Q: The target is an OB-fold domain-containing protein from Actinomycetota.

Target sequence: MWFTVEDDLTYLVGSRCADCGAYFFPPVAGGCRNPRCDGQDLQETRLSRRGTVWSYTNACYPPPAPFVAAEPYVPVTLAAVALAEEGLVVLGQVKDLTVDDLEVGMELELTSGPLADGPLVWMWGAAS

Starting minibinder: GKVTLNVGGKEYEIEAEDAPKIARDLKIMLSFISPDSELVIDLNGEQVEAKMDDYESLKRFVEENFDDPEDAEEAYRWLFQQ

Here is the predicted structure of the unmutated complex.
């Protein structure tokens, strides 16, 4: 998992190239993935905790095996959230909101919680 | 140049530089939708709702602008963090 929880705040962990400043998520190993950069110094960095919705949908069918979903299955809300500082779009599940609650440009904030009956995971949530 | 994406009976022009990024994110989103899903996208600053009739156009755009055969499993792993 590429996130941390510190003082009850959830952070995604990505990479930033020391040479060109490009951000990546998930974190990358080895050299910079910017095709215009030959940099080799990728530093671990926390990403912005808030972003704006670029796209959203609901997943009405459970994931296929071997992935585990709640039973009975409840549709999962998904949002692709743009992080302006990083120039990244990060797709994730949305906690406690449905497609009826979302709109493009809406601010969402990182949070964490259990996935079904499974381990703690990161999710997008309502901004506080 | 520019590439086009047809959604909701309208044609949207997308800068060729941006098309691979948009196609990647759409490919992942399309892995999770069904006829009953509501898919909404920011296209050129406009909030656009895609319907089931738009699926073929969206898939064609993805195929033309992004080619990664392992995206669906990776997206499931990412989203379900398993």

A: All structures and binding effects discussed here are predicted by computation, not measured in a laboratory.

Q: What does M29L/S37T/F80Q/Q81F do to the starting binder?

A: Predicted affinity falls sharply. In the starting binder, M29 lies against target S55, Y56, T57 and L91, F80 meets target P63 and F67, and S37 and Q81 hydrogen-bond to the target backbone. The mutant cannot be placed reliably on the target, so its contacts are unknown and no single change can be blamed. The starting design remains the parent sequence.

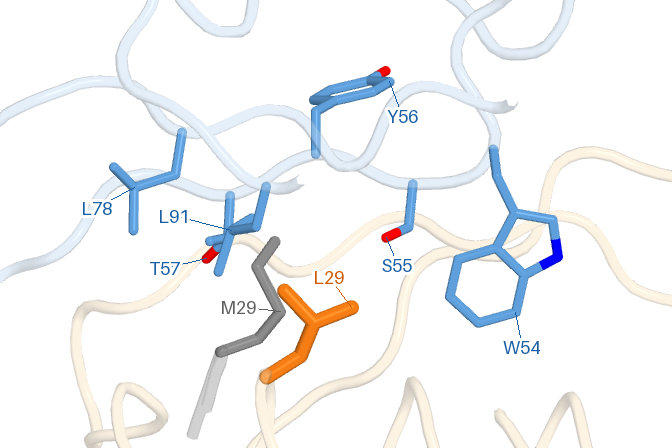
M29L near target S55, Y56, T57 and L91, with the old side chain gray, the new one orange and target residues blue. Dashes in these pictures mark polar contacts in a single prediction; the text follows the consensus of the predictions, so the two can differ.

Q: What about S34G, in the loop after the first helix?

A: It is predicted to diminish binding and is not kept. Binder S34 rests against target Y61, whereas glycine hardly reaches it. Losing that contact, perhaps with a looser loop, seems to outweigh a new backbone hydrogen bond between binder F32 and target C60.

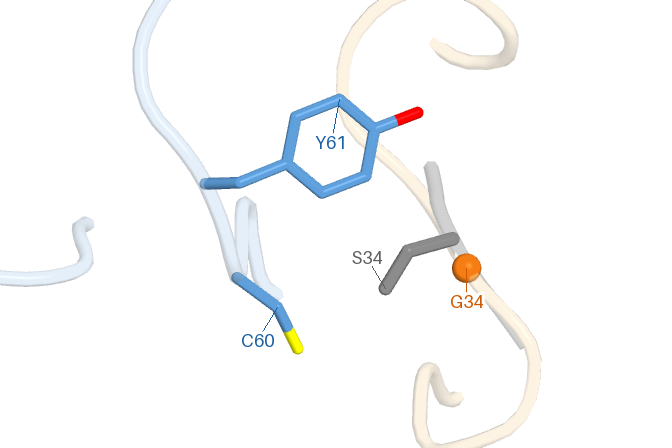
S34G beside target C60 and Y61.

Q: And D42F, on the third strand?

A: Predicted affinity falls, so D42 stays. Phenylalanine keeps the aspartate's backbone hydrogen bonds to target W54 and its contacts with target W54 and V104, but the ring finds no new partner. Binder Q82 loses its hold on target F67 and V68 while other hydrogen bonds form, so the contacts give no clear explanation.

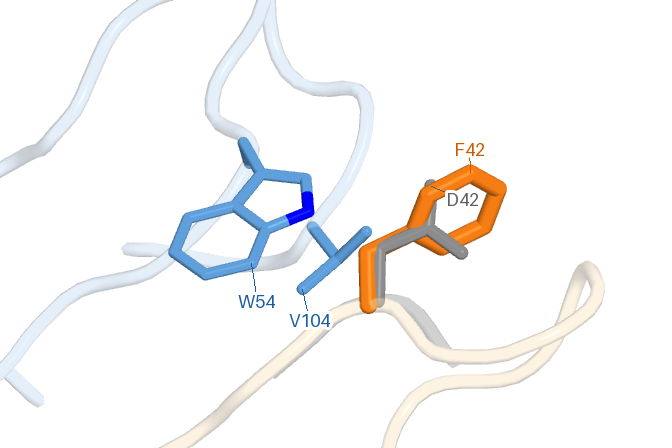
D42F with target W54 and V104.

Q: How does D25N fare in the first helix?

A: Predicted affinity rises, and this mutant becomes the parent sequence. Both side chains sit against target W54 and V89. Asparagine is about the size of aspartate but neutral, so the likely benefit is removing a charge from a hydrophobic patch. The gain comes despite lost hydrogen bonds at binder L79 and Q82.

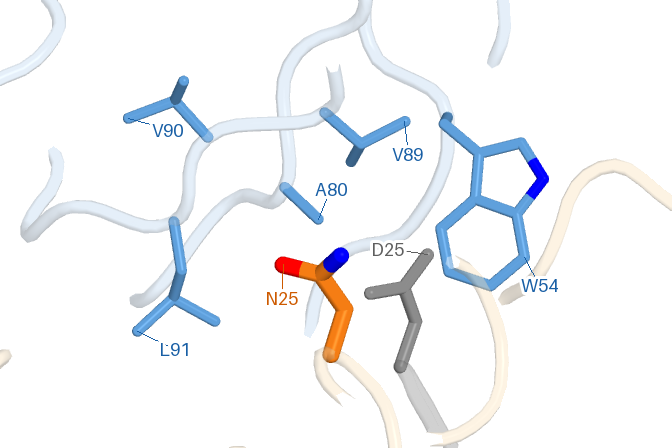
D25N near target W54, A80 and V89.

Q: What happens with I33V/D36E/E38T/A75P?

A: The set is predicted to boost binding and is carried forward. Binder T38 keeps the backbone hydrogen bonds to target T57 and N58, touches target V99, and removes a negative charge near target D100, which may relieve repulsion. The longer E36 retains a hydrogen bond to target Y61 and now also leans against it. Binder V33 still meets target T57, and position 75 has no stable contact either way. The individual contributions cannot be separated.

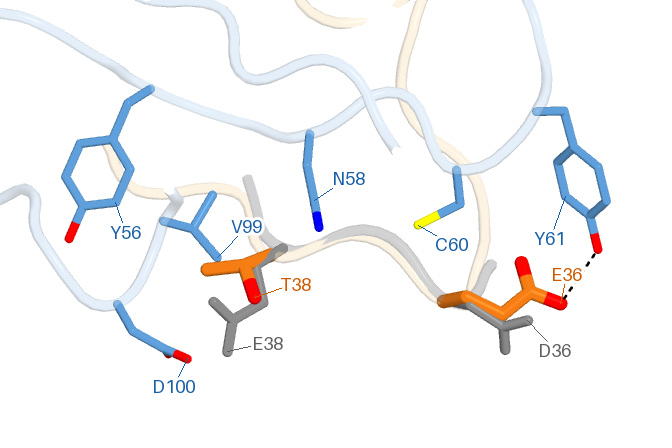
E38T and D36E with target N58, C60, Y61, V99 and D100.

Q: What is the result of N25L/S34W/T38S/Q47V?

A: Predicted affinity falls steeply, and the parent sequence stands. Binder V47 cannot make glutamine's hydrogen bond to the backbone of target V104, S38 loses target V99, and the bulky W34 contacts target C60 instead of Y61. Binder L25 adds a contact with target A80, which evidently does not rescue the combination.

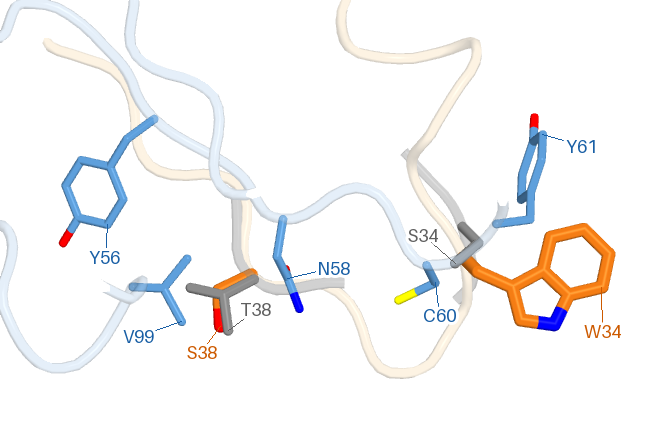
T38S and S34W with target N58, C60, Y61 and V99.

Q: How about E36D/T38I/Q81L?

A: Predicted affinity is about the same, and the changes are not adopted. The shorter D36 gives up its hydrogen bond and packing with target Y61, while I38 preserves threonine's contacts. Binder L81 keeps target W2 and also reaches target P66. Losses and gains may cancel, or each may matter little.

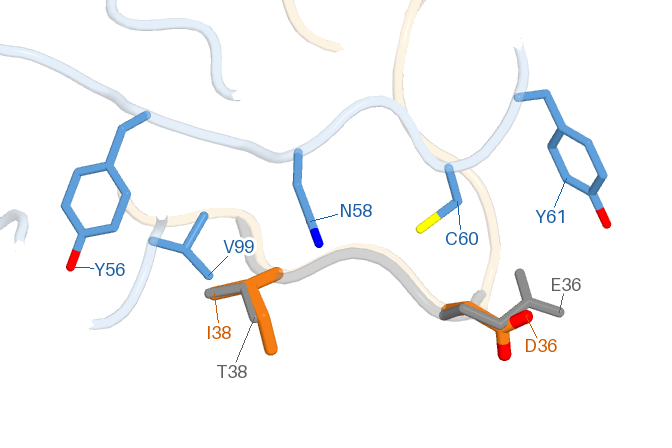
T38I and E36D near target N58, C60, Y61 and V99.

Q: What does F32S do in the first helix?

A: It is predicted to diminish binding greatly, so F32 stays. The phenyl ring lies against target A59, P63 and L78, and serine retains only the alanine contact. New backbone hydrogen bonds form with target C60 and Y61, but binder E36 lets go of that tyrosine. Since this is a lone change, it suggests that hydrophobic bulk here is worth more than those backbone bonds.

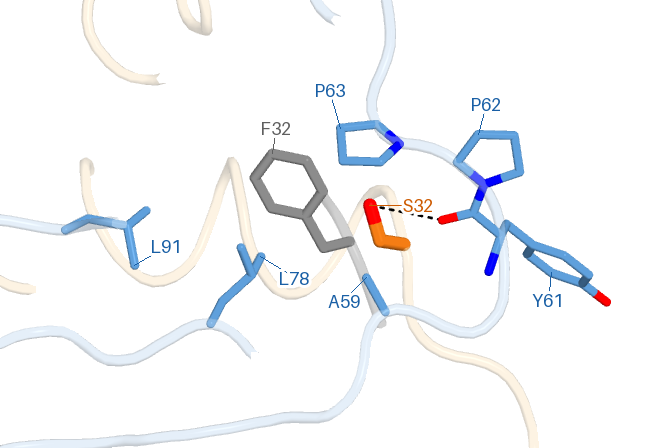
F32S among target A59, Y61, P63 and L78.

Q: And M29N/S34Y/Q81I?

A: Predicted affinity falls a long way, and the mutant is dropped. Binder M29 spans target S55, Y56, T57 and L91, whereas N29 offers only a hydrogen bond to that serine. Binder Y34 still meets target Y61, and I81 loses target W2. Placing a short polar residue at the well-packed position 29 is a plausible cause, though it is not isolated.

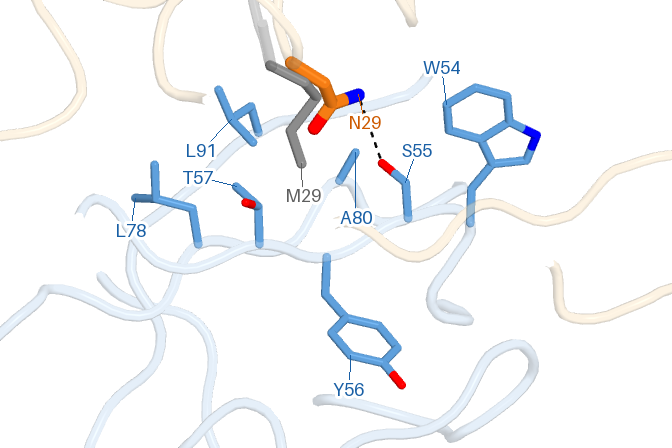
M29N with target S55, Y56, T57 and L91.

Q: What comes of the charge reversal D71R?

A: Predicted affinity holds roughly steady, and the parent sequence keeps D71. The aspartate has no lasting target contact, while arginine reaches from this loop to hydrogen-bond with the backbone of target R33. Such a peripheral bond may gain little over bonding to water.

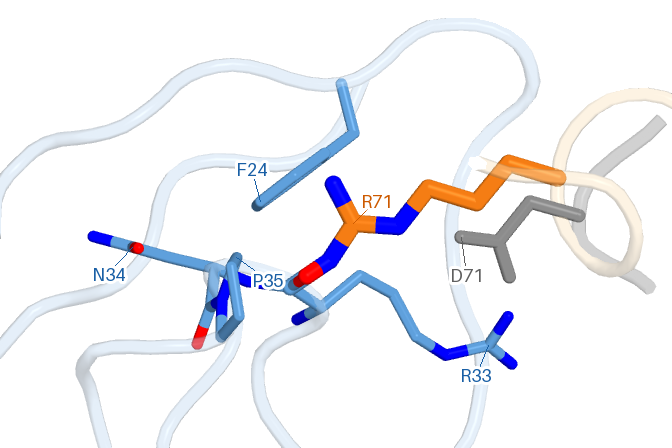
D71R near target F24, R33, N34 and P35.

Q: How does M29I/I41V/D42N/W78Q compare?

A: Predicted binding is essentially unchanged, so the parent sequence stays. Binder I29 covers the same target residues as methionine, V41 shifts from target W54 to S55, and N42 keeps the backbone pairing with target W54 but loses another hydrogen bond to it. Binder Q78 holds target F25 while releasing W2 and P26, which suggests that the tryptophan is dispensable in this combination.

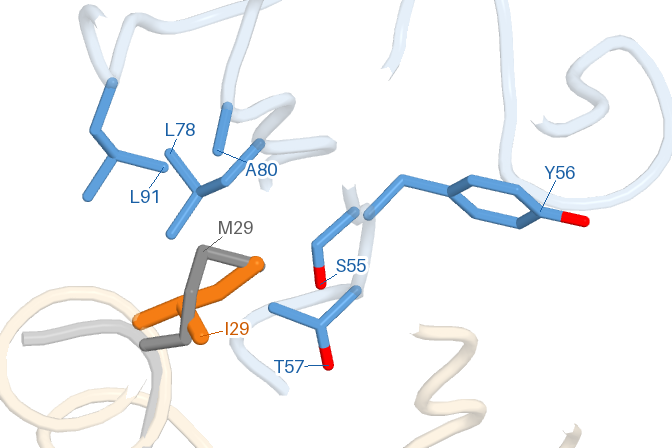
M29I against target S55, Y56, T57 and L91.

Q: What about D42W?

A: Predicted affinity falls, and the change is discarded. Tryptophan still pairs by its backbone with target W54 and touches target W54 and V104, but another hydrogen bond to W54 disappears. Binder L26 also loses target W54, and binder V40 its bond to target S55. Taken with D42F, this suggests that a large aromatic fits this strand position poorly.

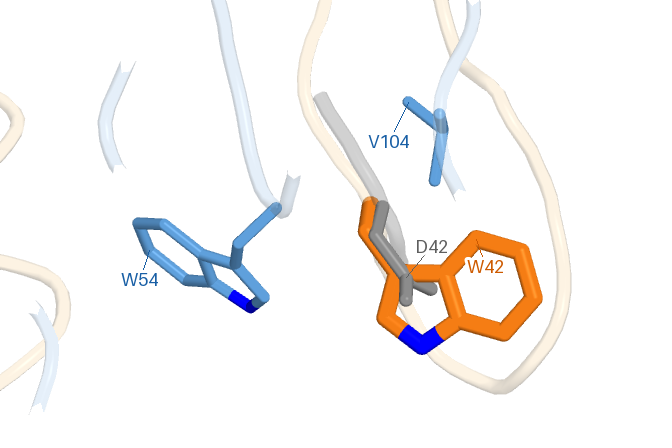
D42W beside target W54 and V104.

Q: What is the effect of N25Q/M29H/V40S?

A: It is predicted to diminish binding severely and is not kept. The contacts do not explain this well: binder Q25 and H29 keep their predecessors' partners and add hydrogen bonds to target V89 and S55, respectively. Binder S40 still pairs with target Y56 but loses the bond to target S55. Burying more polar groups at 29 and 40 may cost more than the new bonds repay.

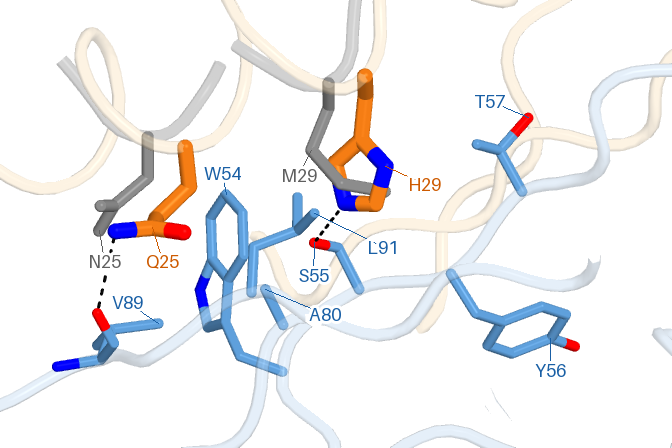
M29H and N25Q with target W54, S55, V89 and L91.

Q: And L39I/Q47L/Q82A?

A: Predicted affinity falls sharply, leaving the parent sequence as it is. Binder position 39 only grazes the target before and after, and A82 meets target P119 as glutamine does. Binder L47 loses target E103 and the hydrogen bond to target V104, echoing Q47V. That may contribute, as may a disturbed third strand, since binder V40 loses its bond to target S55.

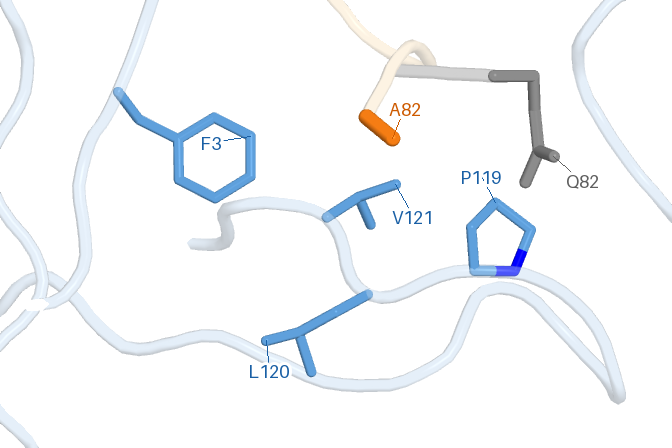
Q82A near target P119, L120 and V121, with the old binder laid onto the new pose.

Q: What does M29I/W78Q/Q81G give?

A: Predicted affinity rises, and this becomes the parent sequence. Binder I29 preserves methionine's contacts with target S55, Y56, T57 and L91. Binder Q78 only skims target W2, F25 and P26, where tryptophan is packed, and G81 largely releases target W2. Meanwhile binder F32, L79 and F80 gain target L91, F67 and P66, respectively, although F32 and L79 lose other contacts. The third helix may settle more comfortably. Because M29I/W78Q also occurs in a neutral mutant, the difference could lie in adding Q81G or omitting I41V/D42N.

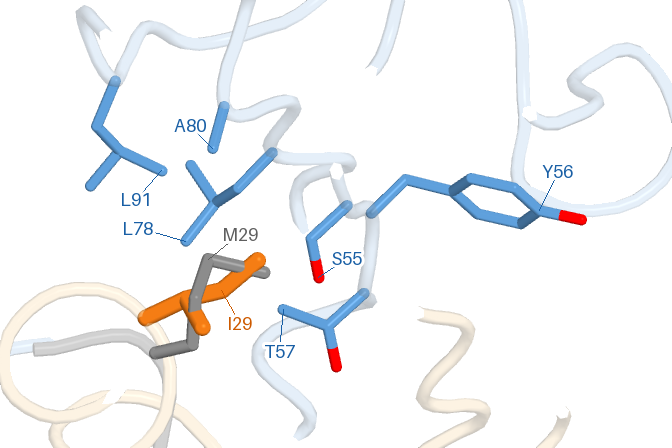
M29I with target S55, Y56, T57, L78 and L91.

Q: How does F32R/S37A/D42A fare?

A: Predicted affinity falls heavily, and none of the changes is kept. Binder R32 leaves the hydrophobic patch of target P63, L78 and L91 and touches only target P64. Binder A37 has no hydroxyl to bond with the backbone of target N58, and neighbouring E36 loses target C60 and Y61. Binder A42 retains aspartate's contacts. Given F32S, the missing ring is probably a major cause.

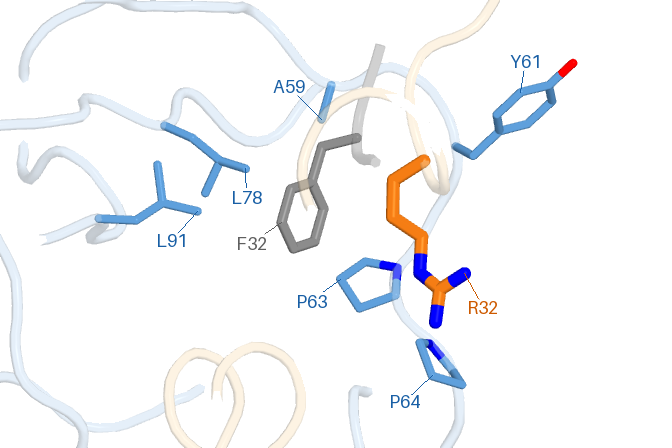
F32R near target P63, P64, L78 and L91.

Q: What about T38S alone?

A: Predicted affinity is about level, and T38 stays. Serine keeps the backbone hydrogen bonds to target T57 and N58 and, here, the contact with target V99. Threonine's methyl group seems unimportant, which points to the other changes in N25L/S34W/T38S/Q47V, although the parent sequence differs.

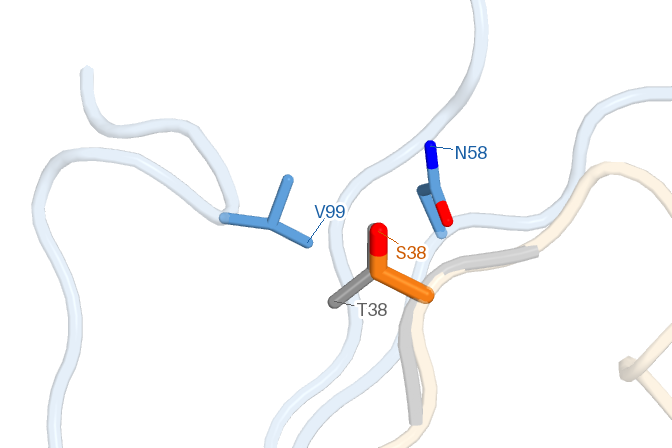
T38S with target N58 and V99.

Q: What happens with S37A/V40A/Q47L/L79F?

A: The combination is predicted to diminish binding greatly and is set aside. Binder A37 and L47 still touch target N58 and V104, respectively, but no longer hydrogen-bond to their backbones. Binder A40 keeps its strand pairing with a smaller side chain, and F79 adds target L78 to its contact with target F67. The missing hydrogen bonds are plausible causes, though neither is tested alone.

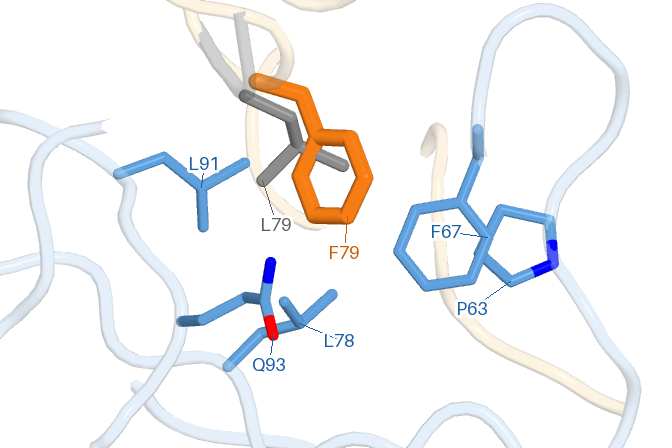
L79F among target P63, F67, L78 and L91.

Q: And E74H, in the third helix?

A: Predicted affinity hardly moves, so E74 remains. Neither side chain has a consistent target contact, which probably explains the indifference. Binder E73 picks up target P26 without evident benefit.

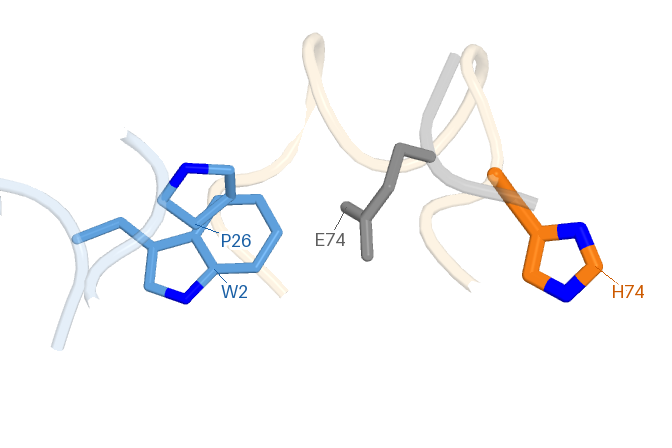
E74H with target W2 and P26.

Q: Which design is best overall?

A: It carries D25N, I33V/D36E/E38T/A75P and M29I/W78Q/Q81G. Its predicted affinity is far above that of the starting binder, and its interface is modelled with confidence.

Final sequence: GKVTLNVGGKEYEIEAEDAPKIARNLKIILSFVSPESTLVIDLNGEQVEAKMDDYESLKRFVEENFDDPEDAEEPYRQLFGQ

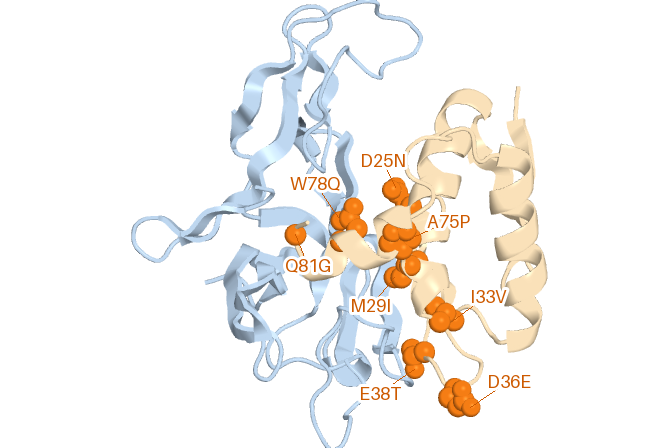
The final complex, with the target pale blue, the binder pale orange and side chains that differ from the start as orange spheres.

Q: What does this target want from a binder?

A: The predictions favor a first helix that covers the hydrophobic surface around target W54, L78, V89 and L91. That means phenylalanine at binder position 32, a nonpolar isoleucine or methionine at 29, and neutral asparagine over aspartate at 25. Alongside it, binder V40 and D42 pair by their backbones with target Y56 and W54, and the third helix rests against target P64, P66 and F67.

They also appear to favor binder S37 and Q47, whose side chains hydrogen-bond to the target backbone, and an uncharged residue at 38, near target D100, though that evidence comes from combined changes. Binder positions 71 and 74 tolerate the changes tried, and 78 need not be tryptophan.

The predictions argue against large aromatics at binder position 42, glycine at 34, and polar replacements at 32 and probably 29. Extra hydrogen bonds do not seem to make up for lost hydrophobic packing at the centre of this interface.